Interviewer: What is the target?

Designer: An acyl carrier protein from Actinomycetes, possibly a single domain.

Interviewer: Its sequence is MTIADIIKDILVTKLYVESSPDEIALDDHFHRDLGVDSLGFVELRYQVEEKFGISVSDDDFNPENFMSIGTLVAYIEKAQTAAVPAVK

The starting design, an 85-residue minibinder, is SKIKLFLAKFVFKVVSIIRGKPSTPKLIENFAGFITEEEVKNAKGFYEKLKEFVKRRAKDDPELVKELVKMIDENYKEFEKEFLQ

Folding the sequences together gives this model.
């Protein structure tokens, strides 16, 4: 599964976005296009940390990183390459 | 905007307890901007969703869940008093 596929699953199963994963596009904005609300962003932060084994700092939990699926994918990829490995 | 700031401060009071780390003032200001008009209009639903979040995120500490749920209910009463009548 790709990072994007995992994010789409989070959106549907944890954030209750009405679209199915097949209907969600990389350039969809979480708020503008998918209707993610403020508590949904808080949950998304936790889900990203858990699914990808990264720490999302307060500084990184911002509108630019959490704008669209594509921008979040890019952020996660960078965070994974910069992070101390969580798995032994 | 006062309503959104009130809600954002409280959300991150709860989140800081669960994470074991304080949230920065800048995060709270930015997060107030994420709060939607629908959330303001349905504040009762917002507080119920926050309780669900706490139950999921602190599930391994039932006493903390009880404390946070009580905190959320008390803050909703303050919200009603301050903003809803």

Where does it sit?

Designer: Along the target's helical stretch from Ser38 to Glu50 and nearby loops, where hydrophobic side chains lie among acidic ones. All structures and binding outcomes here come from computation, not experiment.

Interviewer: The first round gives the binder arginine in place of Ser23, tyrosine in place of Thr24 and methionine in place of Phe46. What happens?

Designer: Predicted affinity holds steady, so the start remains the running best. Loop position 24 loses its backbone hydrogen bond to target Asp58, and methionine only grazes target Leu39, where phenylalanine packed. New packing elsewhere may compensate.

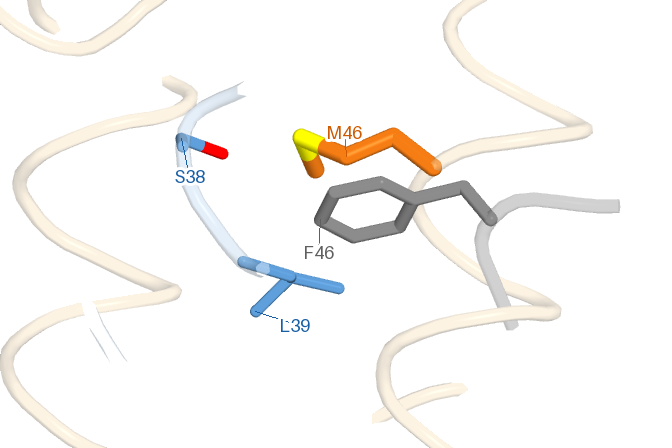
Methionine in place of Phe46 near target Ser38 and Leu39, with the old side chain gray, the new orange and the target blue. The close-ups each come from a single predicted structure, whose polar contacts are dashed; some don't hold up in repeat predictions, and the text doesn't count them.

Interviewer: Lysine in place of Val11, isoleucine in place of Val15 and valine in place of Leu50?

Designer: The modelled interface deteriorates sharply. Binder Val11 and Leu50 both covered target Leu39; now a charge lies against it and the shorter valine falls away. That plausibly outweighs lysine's hydrogen bond to target Ser38 and isoleucine's packing on Val42, though no edit is isolated.

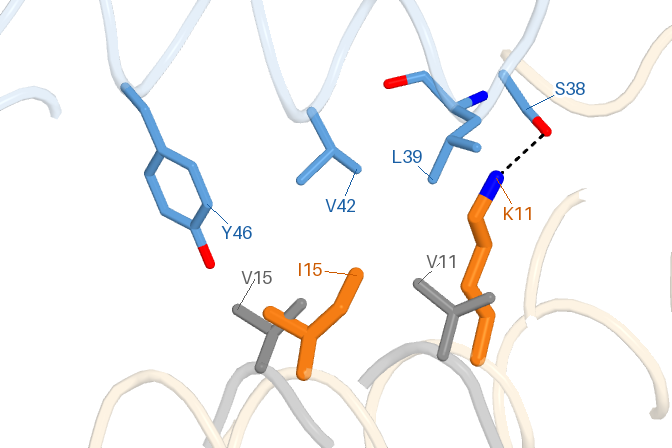
Lysine in place of Val11 and isoleucine in place of Val15, near target Leu39 and Val42.

Interviewer: Aspartate in place of Glu39, in the binder's third helix?

Designer: Expected affinity is much the same, and glutamate stays. Aspartate keeps one hydrogen bond to target Ser38 and loses another, plus some packing, but escapes the like charge of target Asp37, perhaps an even trade.

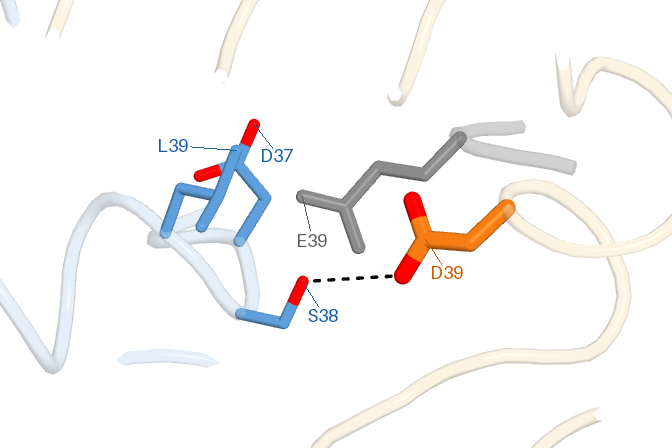
Aspartate in place of Glu39, near target Asp37 and Ser38.

Interviewer: Histidine in place of Pro22, asparagine in place of Leu27 and valine in place of Phe31?

Designer: No real change is predicted, so none is kept. The binder's second helix gives up packing on target Ser38, Val42, Asp58 and Phe61, while binder Val15 picks up Val42. The contacts don't explain why this costs so little.

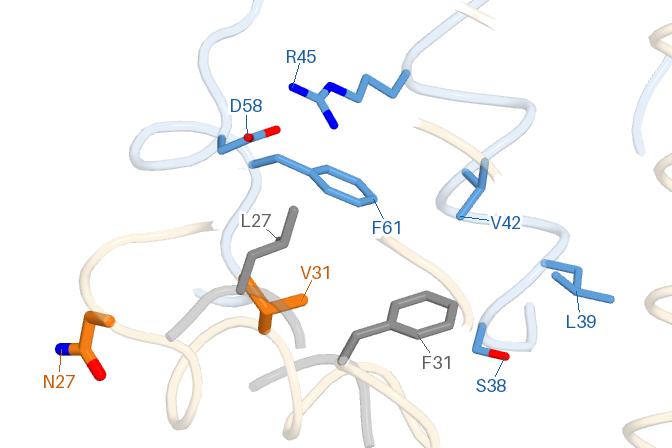
Valine in place of Phe31 and asparagine in place of Leu27, near target Val42 and Phe61.

Interviewer: Lysine in place of Leu27, valine in place of Phe46 and phenylalanine in place of Lys49?

Designer: Together they are expected to reduce affinity. Lysine gains a salt bridge to target Asp59 but leaves Phe61. Binder position 49 trades its bridge to target Asp37 for packing on Leu39, from which binder positions 46 and 50 withdraw. Any of these losses could matter.

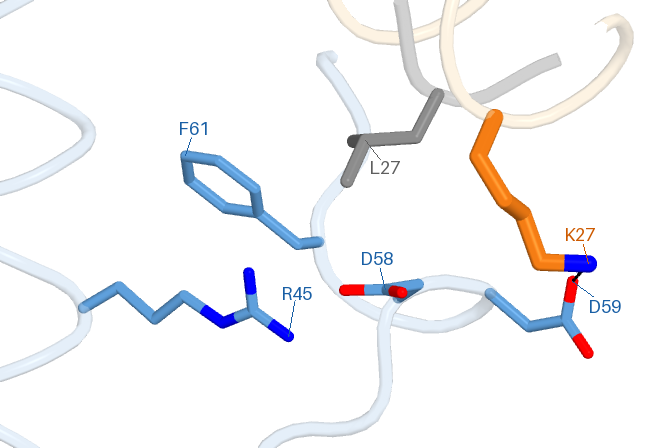
Lysine in place of Leu27, near target Asp58, Asp59 and Phe61.

Interviewer: Leucine in place of Phe53, in the binder's fourth helix?

Designer: This design is predicted to bind more tightly and becomes the running best. Phenylalanine touched target Val42 and Tyr46; leucine keeps only Val42. A smaller, more flexible hydrophobic side chain may fit more comfortably.

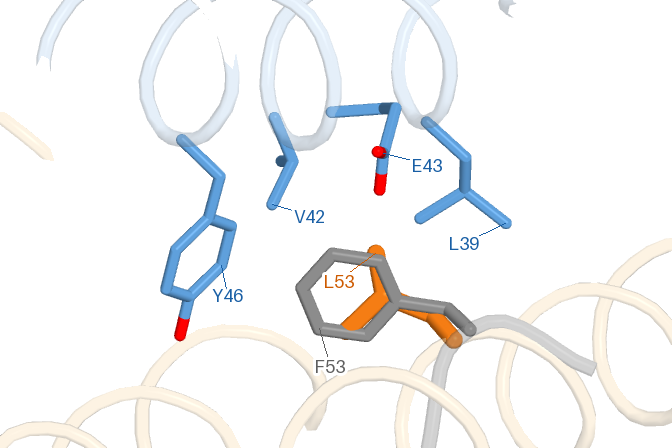
Leucine in place of Phe53, near target Val42 and Tyr46.

Interviewer: And alanine in place of Leu53?

Designer: That is expected to hurt, so leucine stays. Alanine's methyl group loses contact with target Val42, suggesting this position needs enough reach without a ring's bulk.

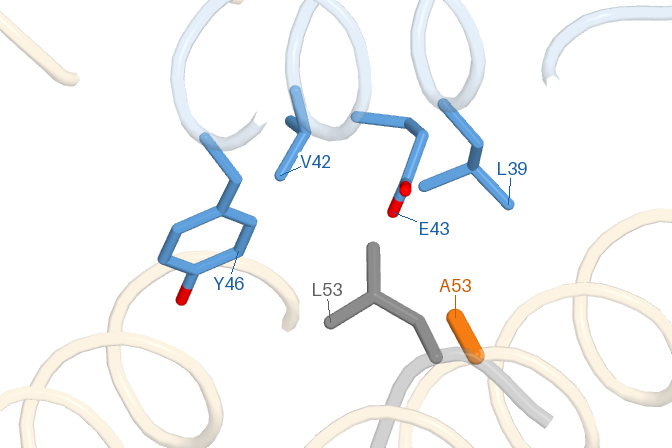
Alanine in place of Leu53, near target Val42.

Interviewer: Glutamine in place of Thr36, in a binder loop?

Designer: The modelled interface improves, and the edit is kept. In the running best, threonine lay against target Asp37; the longer glutamine rests on target His31. Binder Thr24 also gains a hydrogen bond to target Asp58, so the benefit may be partly indirect.

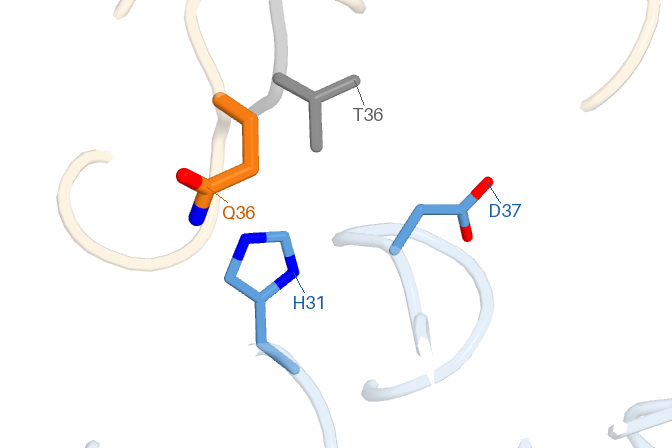
Glutamine in place of Thr36, near target His31 and Asp37.

Interviewer: Glutamate in place of Lys66, in the binder's fifth helix?

Designer: It is expected to make little difference and is set aside. Neither side chain makes lasting contact with the target.

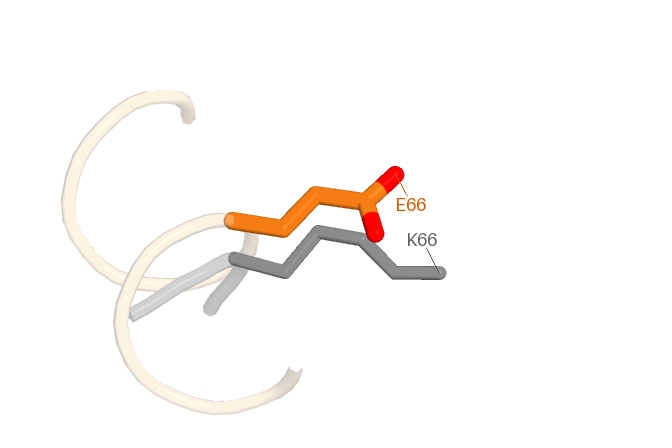
Glutamate in place of Lys66, with no target residue close enough to draw.

Interviewer: Arginine in place of Val15, tryptophan in place of Leu27 and aspartate in place of Glu39?

Designer: The result is predicted to bind far more weakly. The new arginine approaches target Arg45, a like charge, and binder Arg19 loses target Tyr46 and its salt bridge to Glu49. Tryptophan retains leucine's partners and aspartate alone was neutral earlier, making arginine the likeliest cause.

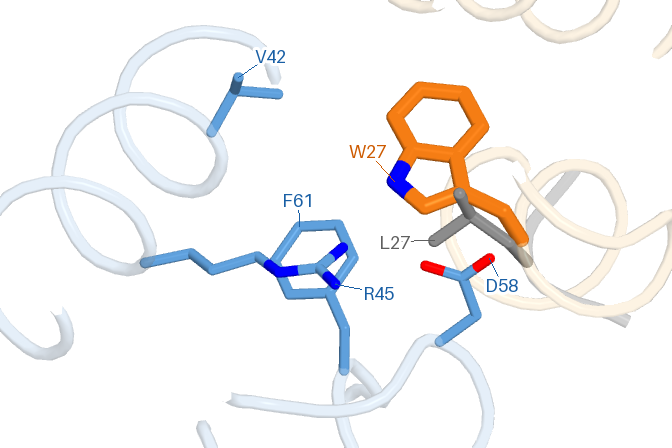
Tryptophan in place of Leu27, near target Asp58 and Phe61.

Interviewer: Histidine in place of Arg19, proline in place of Glu39 and tyrosine in place of Arg56?

Designer: These are expected to reduce affinity greatly. Histidine hydrogen-bonds to target Tyr46, but the salt bridges to target Glu49 and Glu43 vanish. Proline, with neither a polar side chain nor a backbone NH, loses the hydrogen bonds to target Ser38. The blame can't be apportioned.

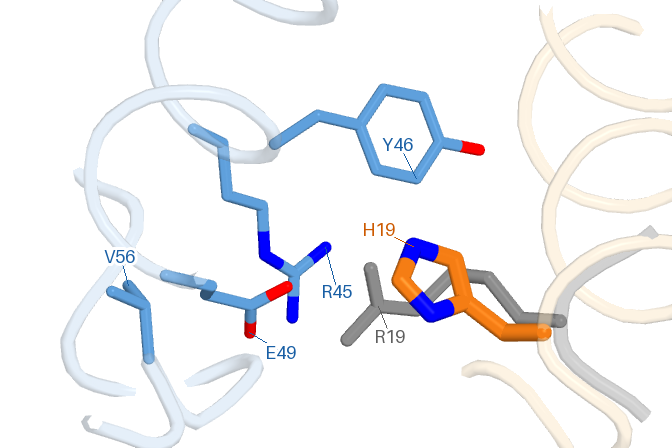
Histidine in place of Arg19, near target Tyr46 and Glu49.

Interviewer: Lysine in place of Phe34, glutamate in place of Gln36 and serine in place of Lys59?

Designer: The trio is expected to enhance affinity and is carried forward. Glutamate adds a hydrogen bond to target His31, a natural partner for a carboxylate. Lysine keeps only target Phe41 from phenylalanine's broad footprint, and binder position 59 stays clear of the target. The new bond may contribute, but no edit earns sole credit.

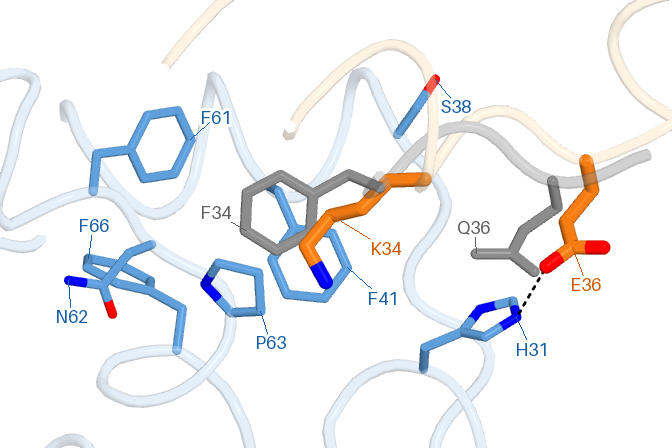
Lysine in place of Phe34 and glutamate in place of Gln36, near target Phe41 and His31.

Interviewer: Methionine in place of Ile18, in the binder's first helix?

Designer: The modelled interface is essentially unchanged, and isoleucine stays. Both merely brush target Tyr46.

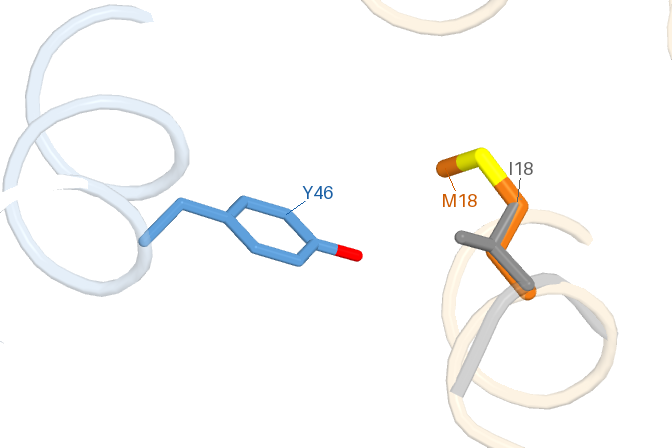
Methionine in place of Ile18, near target Tyr46.

Interviewer: Leucine in place of Lys49?

Designer: Predicted binding hardly moves, so lysine remains. Leucine forfeits the salt bridge to target Asp37 and only skims Leu39, suggesting the bridge adds little by itself.

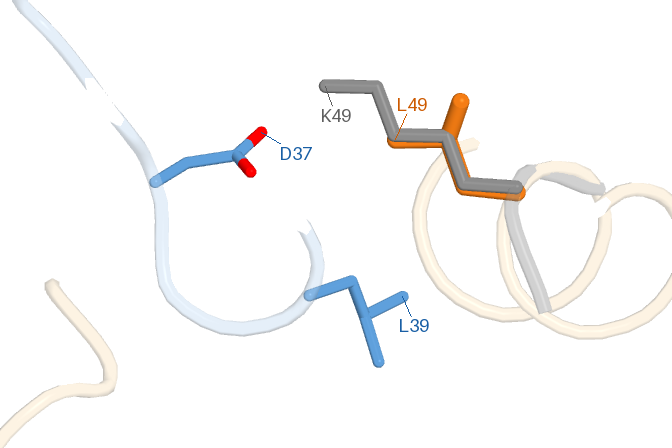
Leucine in place of Lys49, near target Asp37 and Leu39.

Interviewer: Glutamine in place of Lys34?

Designer: It is expected neither to help nor to hurt, and isn't adopted. Contact with target Phe41 loosens, so neither that packing nor lysine's charge seems essential.

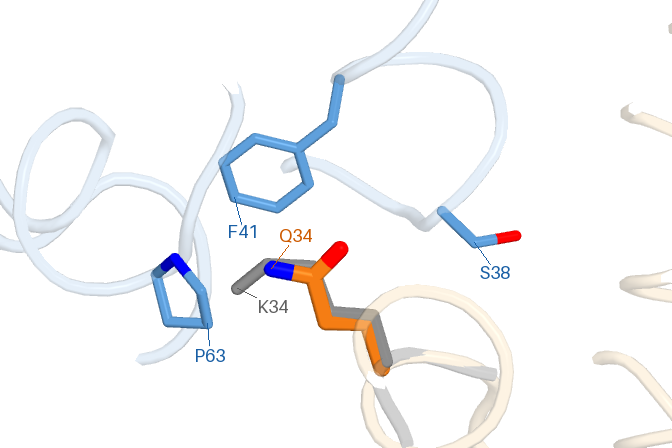
Glutamine in place of Lys34, near target Ser38, Phe41 and Pro63.

Interviewer: Phenylalanine in place of Arg56?

Designer: Expected affinity stays level, and arginine is retained. The salt bridge to target Glu43 goes, perhaps cheaply because binder Arg57 also pairs with that glutamate in the running best.

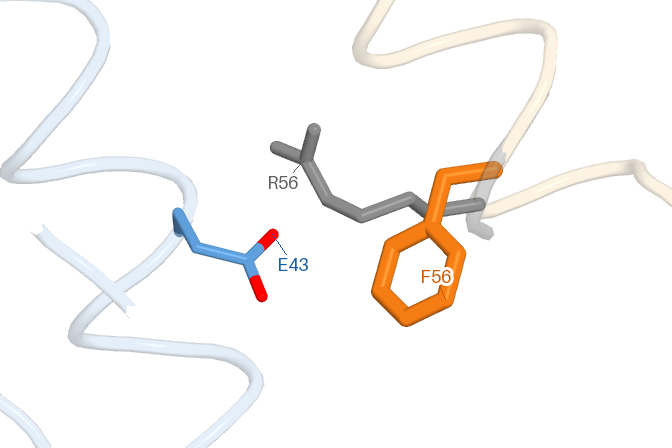
Phenylalanine in place of Arg56, near target Glu43.

Interviewer: Which design is best overall?

Designer: The one carrying Lys34, Glu36, Leu53 and Ser59. It is predicted to bind far more tightly than the start, with a confidently modelled interface.

Its sequence is SKIKLFLAKFVFKVVSIIRGKPSTPKLIENFAGKIEEEEVKNAKGFYEKLKELVKRRASDDPELVKELVKMIDENYKEFEKEFLQ

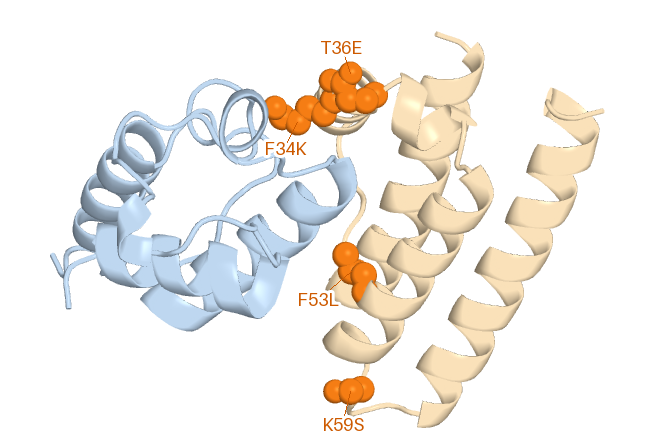
The final complex, target pale blue and binder pale orange, with changed side chains as orange spheres.

Interviewer: So what does this target want?

Designer: The predictions favor hydrophobic cover for target Leu39 from binder Val11, Phe46 and Leu50, and a medium-sized leucine at binder position 53 against target Val42. Around that, they favor a long polar side chain at binder position 36 reaching target His31, and an acidic one at 39 hydrogen-bonding to target Ser38. Binder Arg19 and Arg57 pair with the target's glutamates, while the bridges from binder Lys49 and Arg56 each look dispensable.

Avoid shrinking binder position 53 to alanine. On the less certain evidence of combined edits, also avoid positive charge at binder positions 11 and 15, thinning the cover on target Leu39, and removing several polar contacts at once.